# A nanobody against a SnoaL-like protein

The binder covers a patch where a helix near the target's N terminus lies beside a strand, offering both hydrophobic side chains and exposed backbone. The target is a SnoaL-like domain-containing protein from Actinomycetes, possibly just one domain of it.

Target: MTIKQLTLHAFQEFANGNLEPLRPLLHENFVEHNPNNPSGRDAFIESIAQAPVAAAELTLHRVIADDTHVVVHYLMTTPGTTQSVVDIWRFENHQIVEHWDVVQQL

Starting nanobody: QVQLVESGGGLVQAGGSLRLSCAASRSILDYLIMGWYRQAPGKQRELVADISEDGRTNYADSVKGRFTIARDNAKNTAYLQMNSLKPEDTAVYYCNAALSESGRLSLWGQGTQVTVSS

Predicted starting complex, target first:
Amino acid sequence: MTIKQLTLHAFQEFANGNLEPLRPLLHENFVEHNPNNPSGRDAFIESIAQAPVAAAELTLHRVIADDTHVVVHYLMTTPGTTQSVVDIWRFENHQIVEHWDVVQQL
Amino acid sequence: QVQLVESGGGLVQAGGSLRLSCAASRSILDYLIMGWYRQAPGKQRELVADISEDGRTNYADSVKGRFTIARDNAKNTAYLQMNSLKPEDTAVYYCNAALSESGRLSLWGQGTQVTVSS
């Protein structure tokens, strides 16, 4: 599977409330660049399980990938709030080693 | 690229027919449910019809017996045959694909205008 395929599968399972596919996908020493999220695989998973994105309506716009990065652009809708979100995932050896995001309040 | 491309909208007289098509890009994604929603000016978006991968269908009460949804899984394409059109069917019609069983992850088309004149 390509890194684009791995990311989309994890995204689909996450939308079903299943974070377990994300666990082997994240490198143990995964680095998070958003200061509001922890680095480290297990800490990151615990954090996003409690974040608004875990229960939001997600409208997929585009997924763009090269050999090392996958970019997922989507709308995140919660009661009273819609945000445009870009997640950037960097891969090494079919595992995510870094993440950035950009969020625009709509 | 991941997208839904709609076609088949337009202007038609009451009693007429239109056929909408929605082509999902060939991708690694499973399109679990494909369907059509519509939104008239000043109204909430409402489900018109949907169809699962295995062919199970749902219809809004207002369109039962007049509209038929079908799906070609090999082409990742859904079709909405709209017969006996009424002025009340005037709306922007949006294709939607559910990408999760929960329904929380979805993909929307750009919308196509259907106008039914009296």

The structures here are modeled, and every effect on binding is a prediction, not a measurement. Numbering runs sequentially along each chain, without an antibody scheme. Mutations are always in the binder, and each candidate is made from the running best, initially the starting nanobody.

## CDR3 and its CDR1 neighbors

Is R104L with L105N a downgrade? Yes, a large predicted one, with no reliable pose. In CDR3, R104 hydrogen-bonds to the backbone of target A15, while L105 rests against target F11, Q12, A15 and L58. Leucine has no side-chain donor, and asparagine is polar for so oily a site, so either could be responsible.

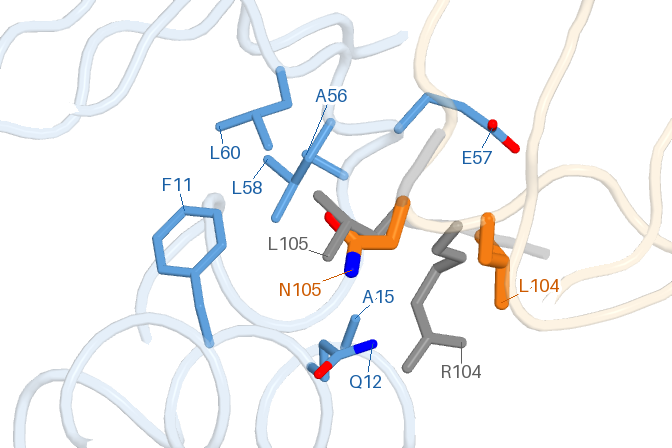
R104L and L105N laid onto the earlier pose near target F11, A15 and L58, with old side chains gray, new ones orange and target residues blue. The close-ups each come from a single predicted structure, whose polar contacts are dashed; only those that persist from model to model count as bonds in the text.

How would I28W with R104V change engagement? It weakens sharply in the model, leaving no dependable placement. CDR1's I28 lies against target Q5 and L8, where tryptophan may be too bulky. Valine lacks both the reach and the donors of R104.

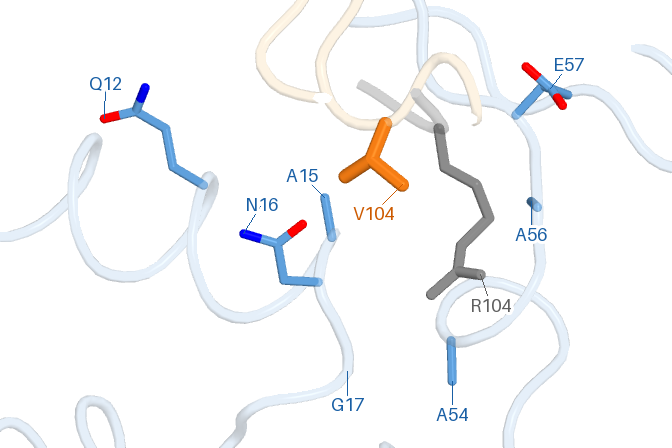
R104V laid onto the earlier pose near target A15, A54 and A56.

If we can only afford improvements, does S102T with S106T qualify? It does: predicted binding goes up, and this becomes the running best. In CDR3, T102 keeps serine's hydrogen bond to the target A15 backbone, and packs against target N16 in place of a backbone bond. T106 retains backbone pairing with target L58 and L60.

Elsewhere, binder D30 gains a backbone bond to target Q12, R104 bonds to the target V53 backbone, and framework W108 leaves target T59. Threonine keeps the hydroxyl, adds a methyl and favors extended backbone, which may steady the loop, though neither mutation is tested alone.

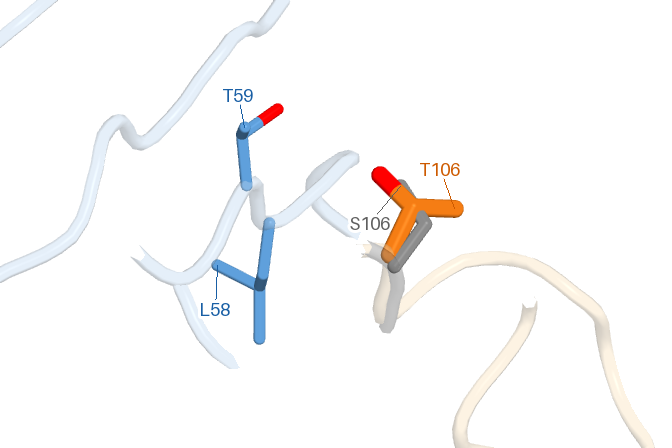
S106T beside target L58 and T59.

Does L29F with T102N compromise binding? Yes, severely, the model predicts, and it finds no convincing pose. CDR1's L29 contacts target L8 and Q12, where a rigid ring may fit poorly. Asparagine may miss the bond to target A15 that both serine and threonine make.

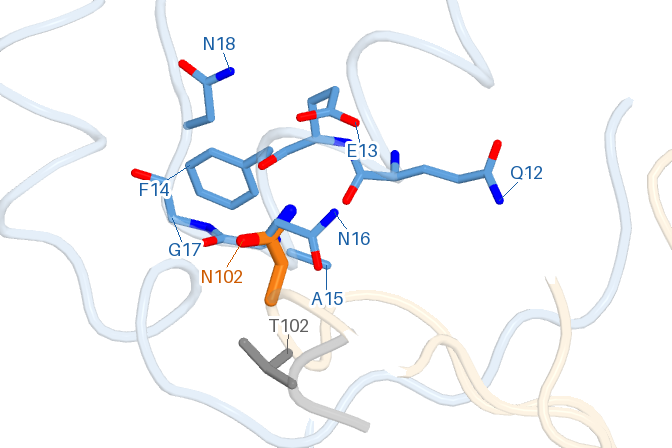
T102N laid onto the earlier pose near target A15 and N16.

In which direction do L29I and E101V push binding? Steeply downward in the prediction, with no settled pose. CDR3's E101 lies against target N16 and bonds to it through its own backbone. Valine keeps that backbone, so the contacts give no clear explanation, although both new side chains branch near the main chain and could alter the loops.

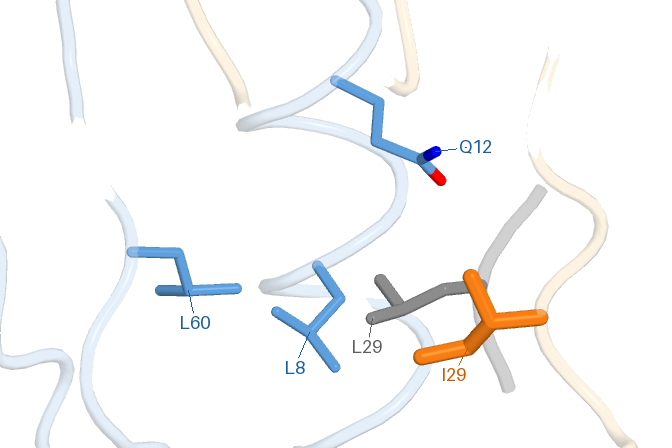
L29I laid onto the earlier pose near target L8, Q12 and L60.

## The helix ends and the strand edge

Could R104I with L105M boost affinity? No, predicted affinity falls far, and the pose becomes uncertain. In the running best, R104 hydrogen-bonds to the backbone of target F14, A15, V53, A54 and A56. Helix ends expose carbonyl oxygens that suit arginine's positive, donor-rich tip, and isoleucine offers them nothing. Methionine preserves L105's hydrophobicity but changes its shape.

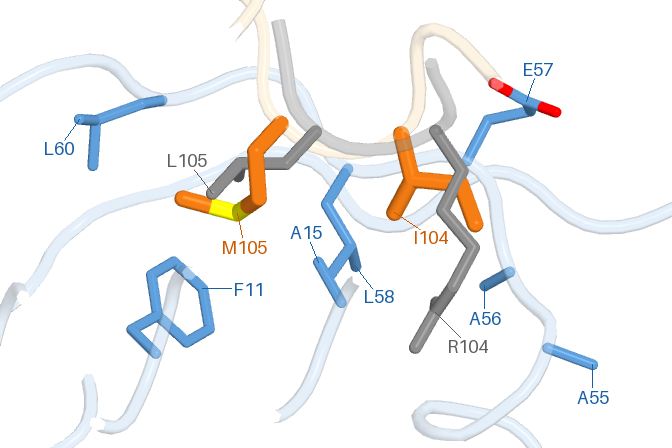
R104I and L105M laid onto the earlier pose near target F11, A15 and L58.

Should D30E with R104Y count as a downgrade? Yes, a major one by prediction, without a trustworthy pose. CDR1's D30 bonds to target Q12 through its backbone, which glutamate could also do. Tyrosine's lone hydroxyl seems a poor substitute for arginine's spread of donors.

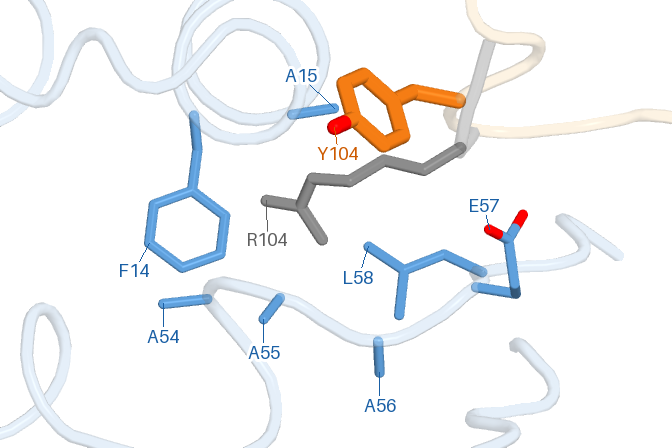
R104Y laid onto the earlier pose near target F14, A15 and A54.

What do L29F and L105I do to engagement? They greatly weaken it in the model, which cannot place the binder reliably. Isoleucine matches leucine in size, but its different branching may not fit between target F11, A15 and L58. The ring replacing L29 beside target L8 could equally be the cause.

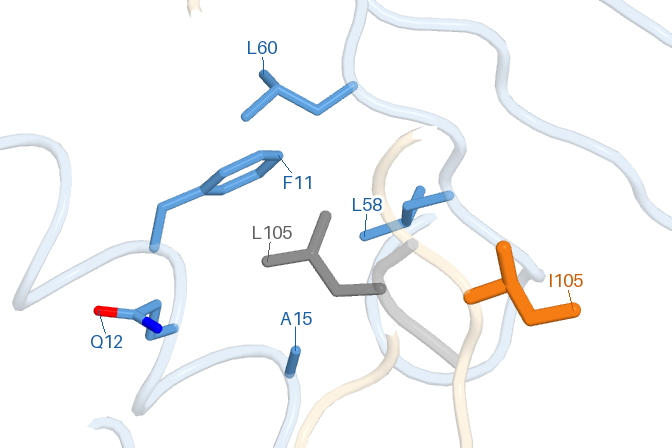
L105I laid onto the earlier pose near target F11, A15 and L58.

Does L99S with L105K earn a place as an improvement? No, predicted binding drops heavily, with no credible pose. CDR3's L99 bonds to target Q12 through its backbone and leans on target L60. Serine would shrink that hydrophobic contact, while lysine would bring a charge into L105's largely nonpolar site.

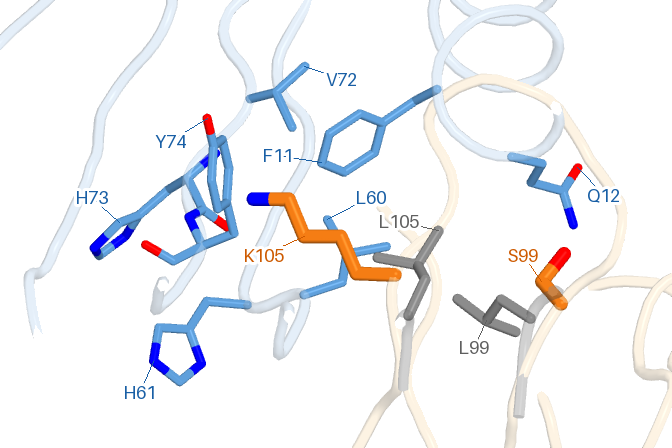
L105K and L99S laid onto the earlier pose near target F11, Q12 and L60.

Do I28T and R104D impair binding? Yes, the predicted loss is large, and no firm pose emerges. Threonine offers target L8 less hydrophobic surface than I28 does. Aspartate is short and negative, so it would probably repel the carbonyls that R104 engages.

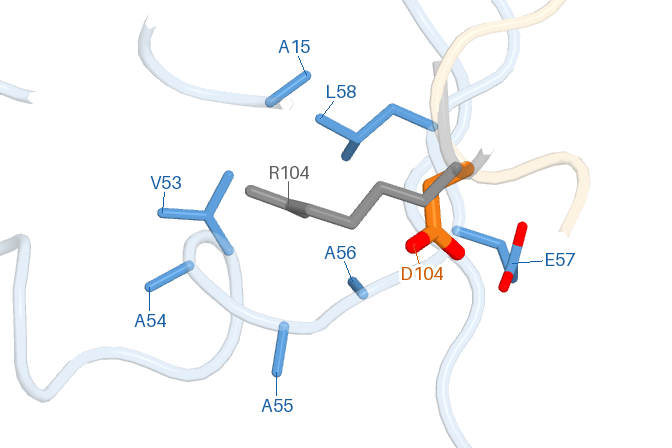
R104D laid onto the earlier pose near target A15, V53 and A54.

## The faces of the helix and strand

Which way do L29F and E101H move binding? Far down in the model, with no assured placement. Rings replace L29 against target L8 and Q12, and E101 against target N16. Every L29F candidate fares badly, which suggests a shape constraint, but each carries another mutation.

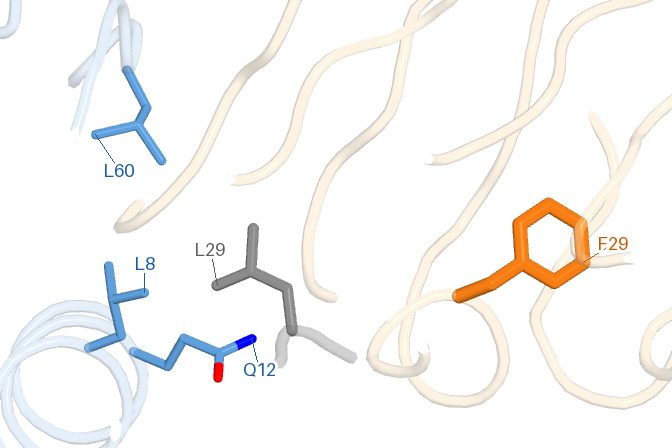
L29F laid onto the earlier pose near target L8, Q12 and L60.

Could L29I with D30S raise affinity? No, a steep fall is predicted, and the pose is unresolved. Isoleucine stays hydrophobic beside target L8, and serine could keep D30's backbone bond to target Q12. The contacts do not explain this result, though CDR1's conformation may be sensitive.

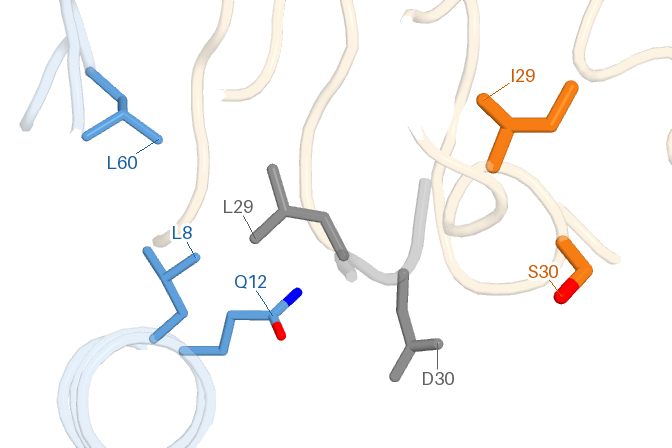
L29I and D30S laid onto the earlier pose near target L8 and Q12.

Is R104F with L107D a step down? Yes, a long one by prediction, with no reliable pose. Phenylalanine cannot make R104's side-chain hydrogen bonds. Aspartate puts a charge where CDR3's L107 covers hydrophobic target L60, probably an added cost.

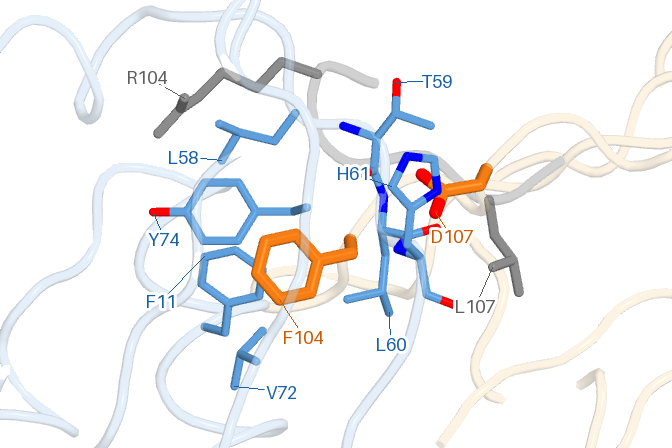
R104F and L107D laid onto the earlier pose near target L58, T59 and L60.

## The rim and the CDR3 turn

How do L32I and R56S affect engagement? They strengthen it in the model, and both carry forward into the running best. Neither position, in CDR1 and CDR2 respectively, steadily touches the target before or after. Binder I28 gains contact with target H9, and L105 loses contact with target Q12. These shifts do not explain the gain, which may be indirect.

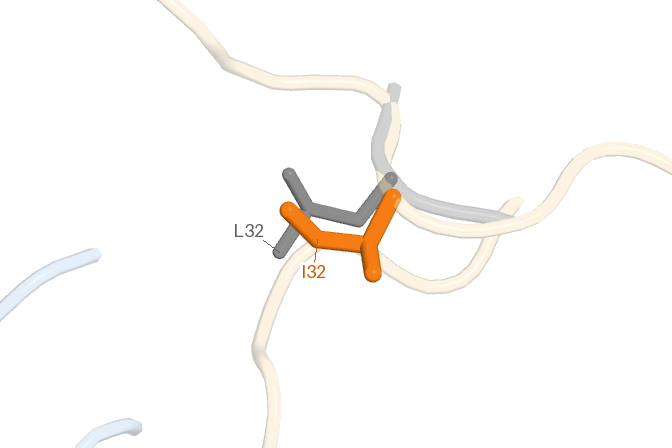
L32I, with no target residue close enough to be drawn.

Would R104V with T106Q make a shortlist of improvements? No, predicted binding plunges, leaving no convincing pose. Valine removes the side-chain bonds R104 makes to the target backbone. Glutamine could retain T106's backbone pairing with target L58 and L60, so its share of the loss is unclear.

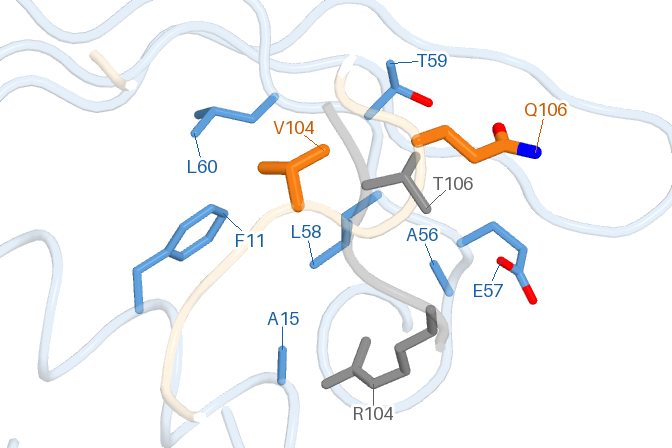
R104V and T106Q laid onto the earlier pose near target A15, L58 and L60.

Do S27V and E53R compromise binding? No, they are predicted to strengthen it, and both join the running best. In CDR1, S27 has no steady contact, whereas V27 nestles against target K4 and L8. CDR2 position 53 makes no lasting contact with either side chain.

Framework V2 gains target R62, and L105 regains target Q12. Meanwhile I28 leaves target Q5 and H9, and L29 leaves target L8. Valine plausibly suits leucine and the hydrocarbon stem of lysine, but its effect cannot be separated from that of E53R.

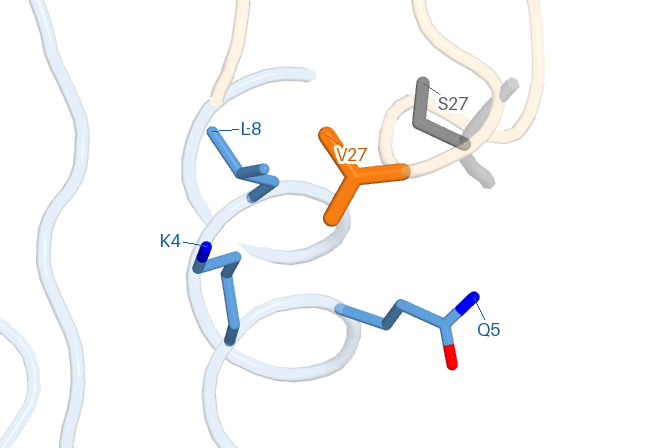
S27V beside target K4, Q5 and L8.

Where do E101T and G103E send binding? Sharply downward in the prediction, with no dependable pose. Threonine shortens the E101 side chain lying against target N16. CDR3's G103 only grazes target E57, but glutamate could repel that residue or restrict a turn that needs glycine's flexibility.

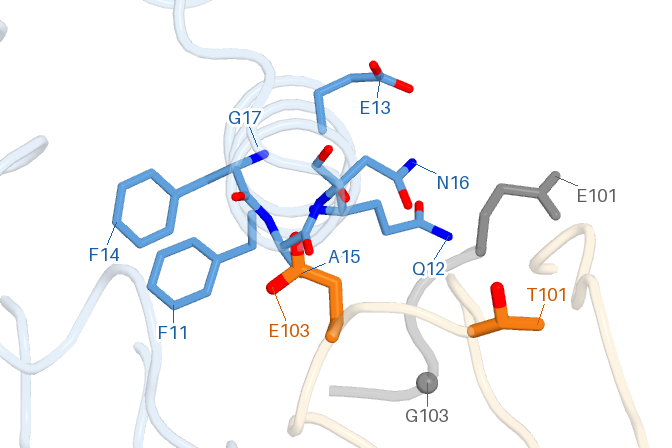
G103E and E101T laid onto the earlier pose near target Q12, A15 and N16.

## The whole interface

The overall best carries S27V, L32I, E53R, R56S, S102T and S106T. It is predicted to bind far better than the start, with a confidently modeled interface.

Final nanobody: QVQLVESGGGLVQAGGSLRLSCAASRVILDYIIMGWYRQAPGKQRELVADISRDGSTNYADSVKGRFTIARDNAKNTAYLQMNSLKPEDTAVYYCNAALSETGRLTLWGQGTQVTVSS

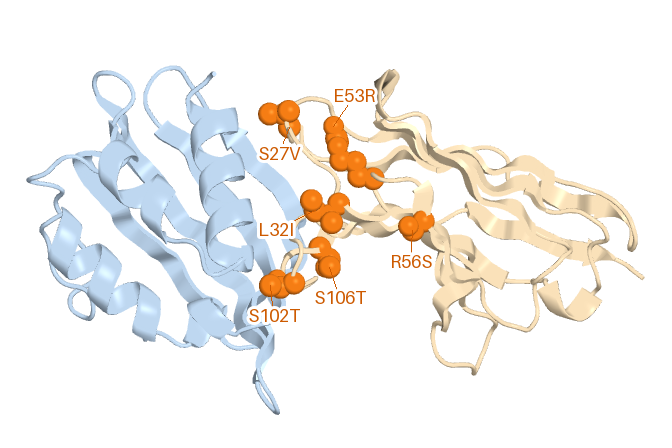
The final complex, with the target pale blue, the binder pale orange and side chains that differ from the start as orange spheres.

What does this target want? The predictions favor a CDR3 that bridges helix and strand. Arginine at binder position 104 supplies donors to the target backbone around A15 and A54, and leucine at 105 fits against target F11, A15 and L58. Threonine suits binder position 102, where a hydroxyl bonds to target A15, and 106, where the backbone pairs with target L58 and L60.

Around this core, the models favor hydrophobic binder residues: V2 and V27 at target L8, L99 beside target Q12, and L107 on target L60. They also retain the bonds from the backbone of binder D30 and L99 to target Q12, and of E101 to target N16.

The predictions argue against replacing binder R104 or L105, even with similar side chains in the case of the leucine, and against putting charges on the hydrophobic patch. Binder L29, E101 and G103 also seem best left alone. Because all mutations come in pairs, each preference remains an inference.